# Reshaping a minibinder for the DnaA helix-turn-helix

The target was the DnaA protein helix-turn-helix from Hyphomicrobiales.

Target sequence: MNRLNEDELYELSFRVCIAVVKESFNHIPVERIISPNHGEFDAYLARQIVLHLLVHEFGLVRTRIGKLIEVRRTALNASIRTIDNRLDDEDFAAQYRLWASRAKDLYLDKLAEAA

Starting binder: MSKEEKEEENLRKLARALEIAEGLSPEYQPYGFDVALKVYKKISEDTSEEEIRELLLKEIEKAIKEQ

Modelled complex:
Amino acid sequence: MNRLNEDELYELSFRVCIAVVKESFNHIPVERIISPNHGEFDAYLARQIVLHLLVHEFGLVRTRIGKLIEVRRTALNASIRTIDNRLDDEDFAAQYRLWASRAKDLYLDKLAEAA
Amino acid sequence: MSKEEKEEENLRKLARALEIAEGLSPEYQPYGFDVALKVYKKISEDTSEEEIRELLLKEIEKAIKEQ
Repeated sequence: MNRLNEDELYELSFRVCIAVVKESFNHIPVERIISPNHGEFDAYLARQIVLHLLVHEFGLVRTRIGKLIEVRRTALNASIRTIDNRLDDEDFAAQYRLWASRAKDLYLDKLAEAA
Repeated sequence: MSKEEKEEENLRKLARALEIAEGLSPEYQPYGFDVALKVYKKISEDTSEEEIRELLLKEIEKAIKEQ
């Protein structure tokens, strides 16, 4: 049985998604993924991918994601739409599934360690 | 090669292509991720930075012409 409370599960989900996405965006500090500066296209994209994973792969409630990372509901919804549109591209979809698979595996590994 | 090892290899190749694309001219940055996504499958761990840069620029040129 899981020993983590809901807030701890949300934090774990957030950390594993960042860790996995950062493997592809290794040139970008975590702080820039969390809070991209103007003109940082890769940082914005990495952030959008993390947000999408949290909602669609981890099932996190959108209103509670705003407590993990500073994002307005409209910006979150726009990020989700952007990634949904990118998923029409076969190459992006294949890469997204790799991020999702690795994030879920890492999440389960971390849960087992916490038990 | 295990599934995990293949996934790690693909992630490393994409990360390398993205890093090199970041070093290109600022005008190319909107294309960077999309062209890296096309290029990483064409490289190996041993492919030189110069060859990767040439592949990226070639794909960027195609993307610009197709607009």

All structures here are computer models, and every effect on binding was predicted from them rather than measured.

## The binder's first two helices

Step 1 made the binder mutations E4D, E7L and E8G in helix 1 and F33I in helix 2. Predicted binding was weaker. Neither this variant nor the start could be placed reliably on the target, so contacts cannot explain the difference.

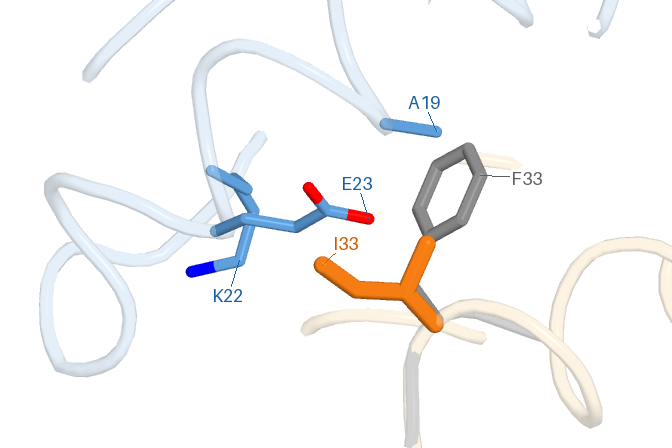
F33I near target A19, K22 and E23, with the old side chain in gray, the new one in orange and target residues in blue. The close-ups each come from a single predicted structure, whose polar contacts are dashed; the description keeps to bonds found in a majority of the models.

Step 2 combined A15Y, P30L, F33A and L37N, for a predicted loss. Helix 2 gave up hydrophobic bulk at positions 33 and 37, but the binder's placement remained uncertain.

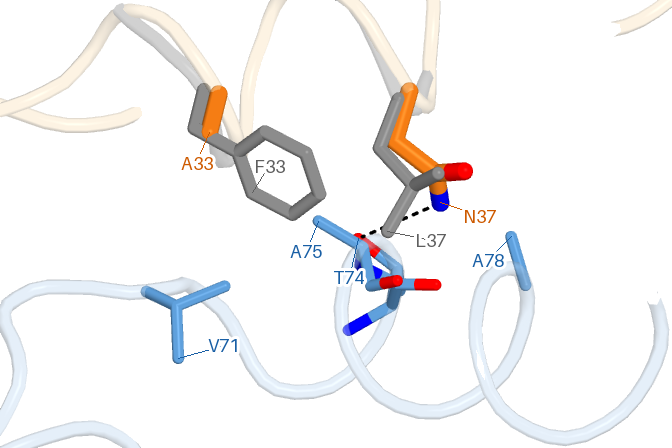
F33A and L37N near target V71, T74, A75 and A78.

With E8M, N10G, L11K and L18M, step 3 gave a poorer predicted binder. Glycine tends to loosen helices, though there was no dependable interface to examine.

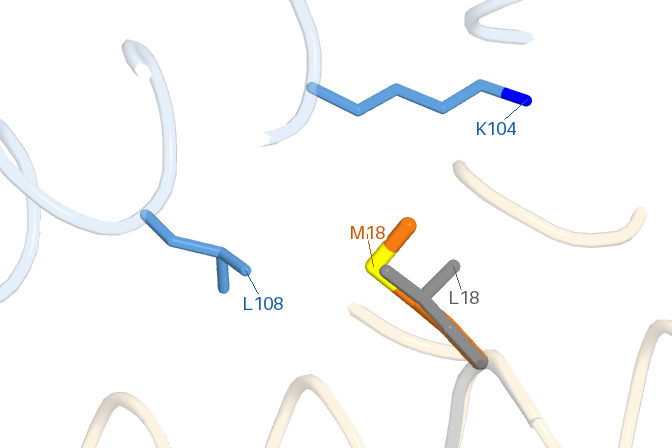
L18M near target K104 and L108.

In step 4, L11F, A15T, L18A and L37T were expected to hurt. Redistributing bulk across the two helices produced no settled binding mode.

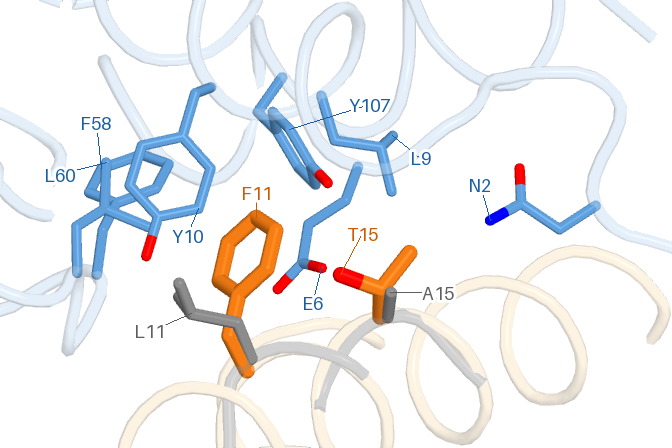
L11F and A15T near target residues including L9, Y10 and F58.

Step 5 tested L37V alone, and predicted affinity decreased. Valine is shorter and less suited to helices than leucine, but the model was too uncertain to give a reason.

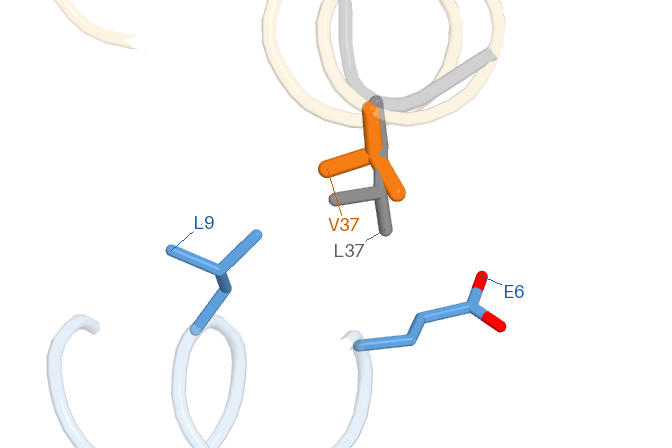
L37V near target E6 and L9.

Pairing E4D with F33T in step 6 brought a predicted loss. A small polar side chain replaced an aromatic ring, and the docking stayed ambiguous.

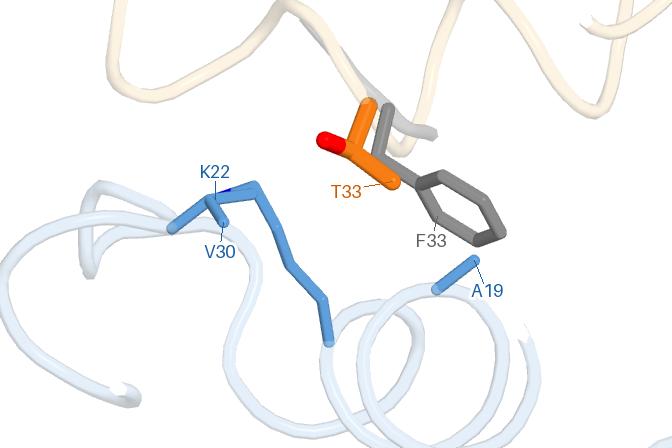
F33T near target A19, K22 and V30.

Step 7 introduced L11Q, A15N, E19L and F33Q, and predicted binding was weaker. Again no contacts could be trusted. The start remained the best design so far.

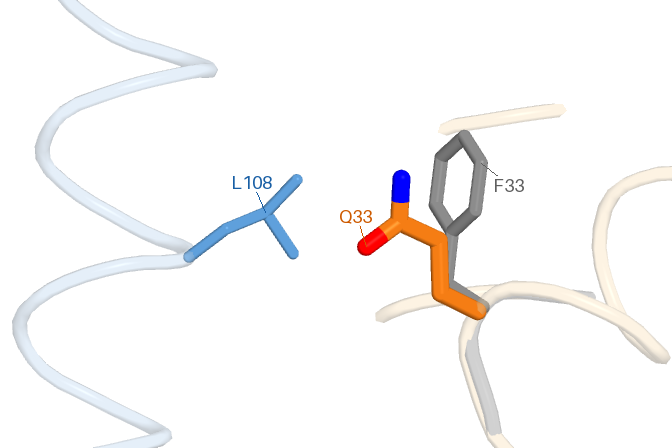
F33Q near target L108.

## Around the target's S24 and H27

Step 8 made the single mutation L18N, for a large predicted gain. The binder now had a well-defined position. Its N18 hydrogen-bonded to the backbone of target S24 and rested against target F25 and H27, where a helix gives way to a loop.

Leucine's side chain cannot hydrogen-bond, whereas asparagine's short amide can pair with exposed backbone, which plausibly fixed the binder in place. This became the best design so far.

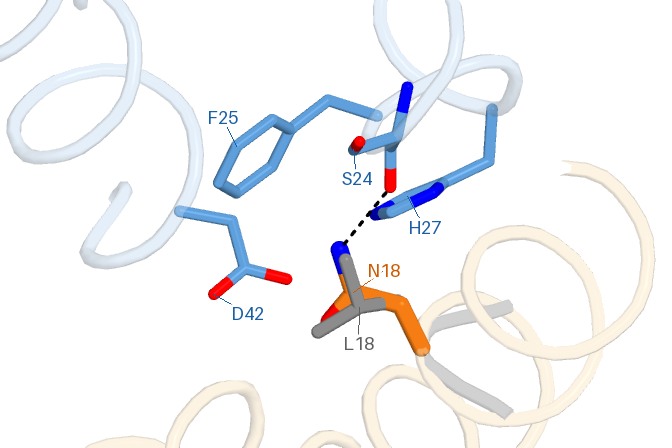
L18N with target S24, F25, H27 and D42.

Step 9 tried L14F, and predicted affinity decreased sharply. The binder's L14 had touched target Q95. The larger ring kept that contact and reached target S24, while binder E8 gained a salt bridge to target R102. However, binder N18 and E19 both lost touch with target H27, so the ring may have eased helix 1 away from the loop.

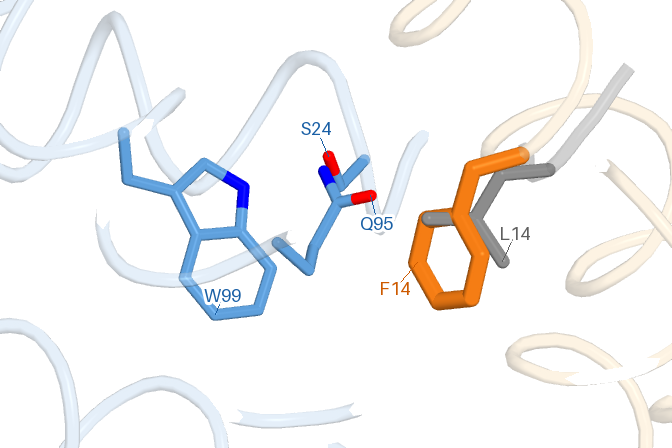
L14F with target S24, Q95 and W99.

## Helix 2 and the target's R86 to Q95

E8G, E19Q, D34Y and L37S together made step 10 a much poorer predicted binder, with no reliable placement. Previously, binder D34 had formed a salt bridge with target R86, and L37 had nestled against target D91, F92 and Q95. Tyrosine lacks the charge for the first job and serine the bulk for the second. Either could explain the result, though binder E19 had also touched target H27, and E8 had grazed target R102.

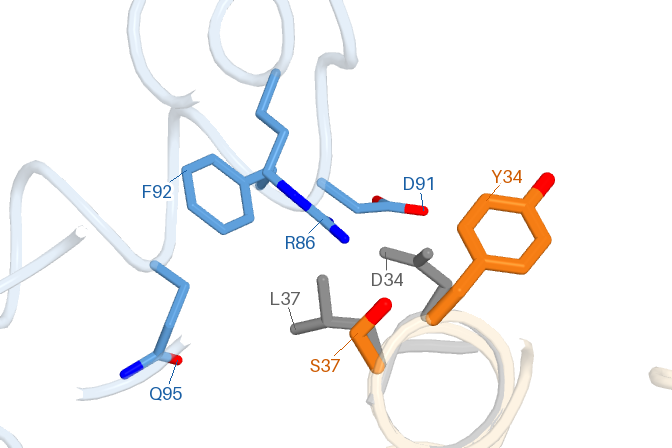
L37S and D34Y laid onto the earlier pose, with target R86, D91, F92 and Q95.

## Helix 1 along the target's loop

Step 11 combined E8L, N18D, E22R and L37F, for a large predicted loss. The binding mode became uncertain. Aspartate resembles asparagine in shape, but carries a charge and lacks the amide hydrogen-bond donor, so it may not suit the backbone of target S24. E22R removed a negative charge near target D42, yet any benefit was hidden in a set that also enlarged binder position 37.

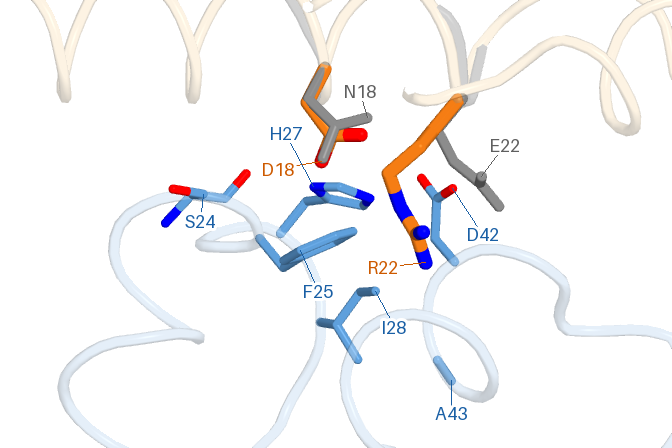
E22R and N18D laid onto the earlier pose, with target residues including S24, H27 and D42.

In step 12, A15S and N18E were expected to hurt greatly. Binder A15 and N18 had both met target S24, and the variant had no dependable pose. Glutamate is longer than asparagine and charged, a plausible mismatch, although the serine may have contributed.

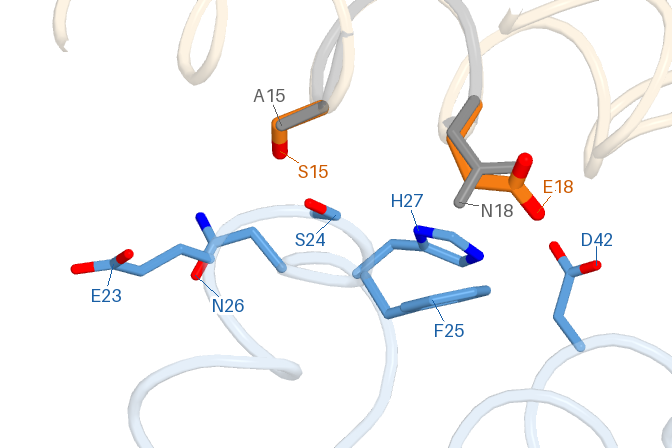
N18E and A15S laid onto the earlier pose, with target E23 through H27 and D42.

Step 13 brought A15N, N18H, E19D and Q29M, and predicted binding was far weaker. The original binder residues had contacted target S24, F25, H27 and F41, but the variant could not be docked with confidence. Histidine can donate a hydrogen bond, so if position 18 was responsible, size and geometry probably mattered as well.

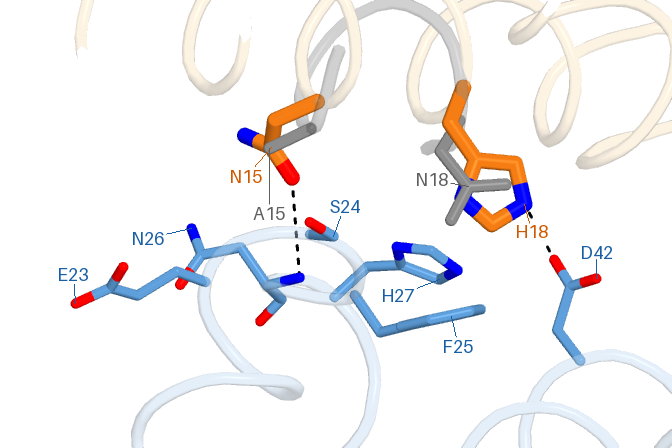
N18H and A15N with target E23 through H27 and D42.

With E19D and E22Q in step 14, predicted affinity decreased steeply. Binder E22 had lain against target H27, close to the like-charged D42, and the neutral Q22 hydrogen-bonded to both. Meanwhile, the shorter D19 only brushed target N26 and H27, binder A15 left target S24, and N18 lost its contact with H27. The new bonds may have come at the expense of the fit along the helix. The L18N design remained the best so far.

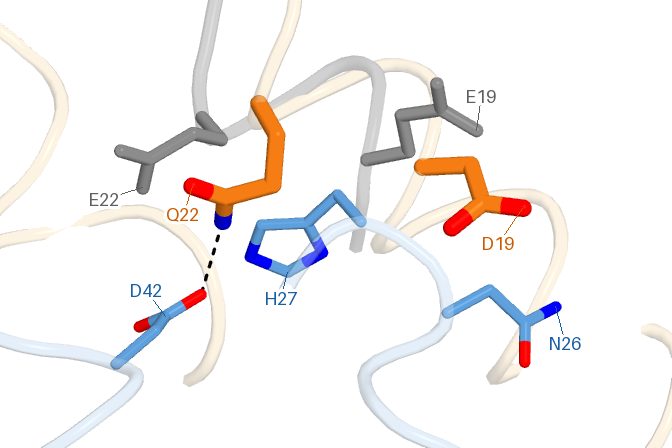
E22Q and E19D with target N26, H27 and D42.

## Across the binding face

Step 15 made N10A, E19S, Q29T and Y40A, for a predicted gain. On the binder, A10 grazed target D91, where N10 had no lasting partner. S19 gave up the contact with target H27, which T29 now touched, whereas Q29 had met target F41. A40 lost the tyrosine's faint contact with target Q95.

The whole binder shifted. Its E7 moved from target L98 to A94 and formed a salt bridge with R97, its L11 moved from target R102 to A94, and its A15 left target S24. Smaller side chains may have allowed a better seating, though no single mutation can take the credit. All four were carried forward.

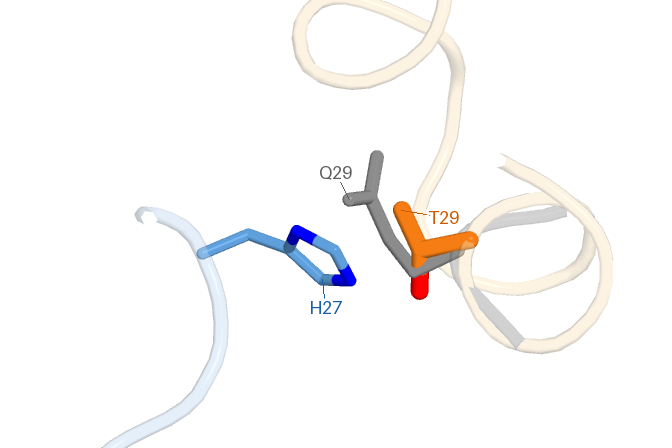
Q29T with target H27, the old binder laid onto the new pose.

Step 16 paired L14F with E22A, giving a better predicted binder. F14 again added target S24 to the leucine's contact with Q95. Binder E22 had been touching target N26 and H27 and hydrogen-bonding to the N26 backbone, while A22 kept only the H27 contact.

The pose shifted again. Binder E7 and L11 left target A94, with E7 trading its R97 salt bridge for contact with L98 and a hydrogen bond to S101, and L11 returning to R102.

The L14F that was predicted to hurt in step 9 was thus part of an improvement here. Smaller side chains at binder positions 19 and 22 may have let the helix accommodate the ring, but E22A was never tested alone. This became the best design so far.

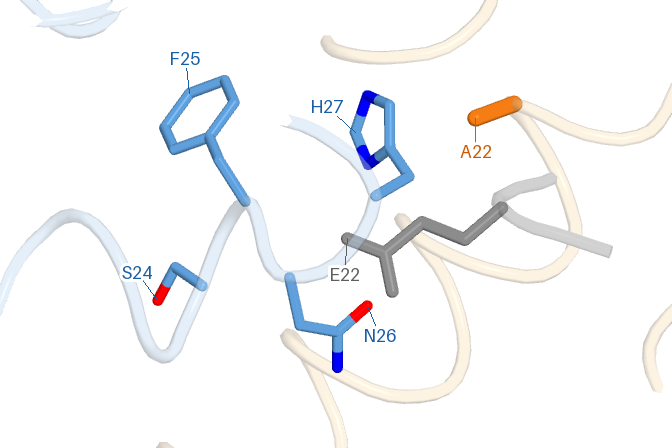
E22A with target S24, F25, N26 and H27.

Step 17 tried E7F and D34H, and predicted binding was much weaker. No reliable pose remained. Phenylalanine cannot make binder E7's hydrogen bond to target S101, and mostly neutral histidine is a poor substitute for D34 opposite target R86. Either change could have been responsible.

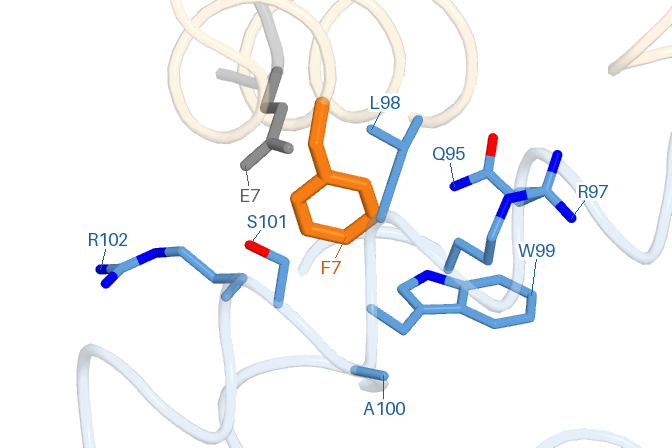
E7F laid onto the earlier pose, with target residues including L98, S101 and R102.

## The interface as a whole

The best design overall came from step 16, carrying N10A, L14F, L18N, E19S, E22A, Q29T and Y40A. It had a confidently modelled interface and was a far better predicted binder than the start.

Final binder: MSKEEKEEEALRKFARANSIAAGLSPEYTPYGFDVALKVAKKISEDTSEEEIRELLLKEIEKAIKEQ

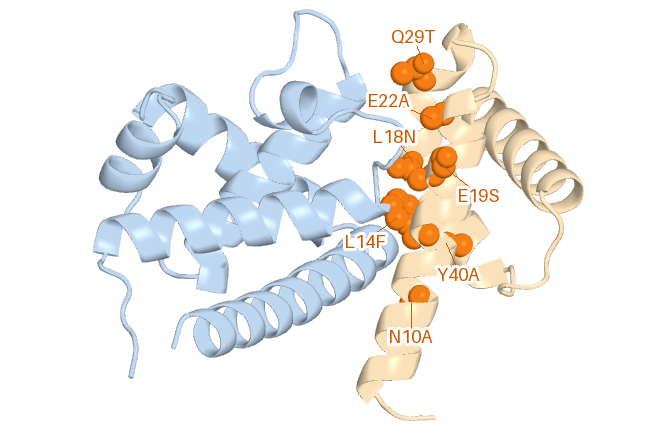
The final complex, with the target in pale blue, the binder in pale orange and side chains that differ from the start as orange spheres.

The predictions most clearly favor asparagine at binder position 18, a short, neutral partner for the backbone of target S24. Nearby they favor small residues, with S19 hydrogen-bonding to target N26, A22 against H27 and T29 against F41. Phenylalanine at 14, between target S24 and Q95, was favored only in that trimmed setting.

Hydrophobic side chains carry much of the remaining modelled interface. Binder F33 sits among target F25, L45, R86, F92 and W99, binder L37 meets target D91, F92 and Q95, and binder A10 and L11 cover target L98. Polar pairs complete the fit: binder D34 with target R86, binder K41 with target D91, and binder E7 with target S101.

The predictions argue against a charged or bulkier residue at binder position 18, removing the acid at 34 or 7, and replacing L37, although most of that evidence came from combined mutations. They also caution against adding a local hydrogen bond or salt bridge if helix 1 loses its fit against the target's S24 to H27 stretch in the process.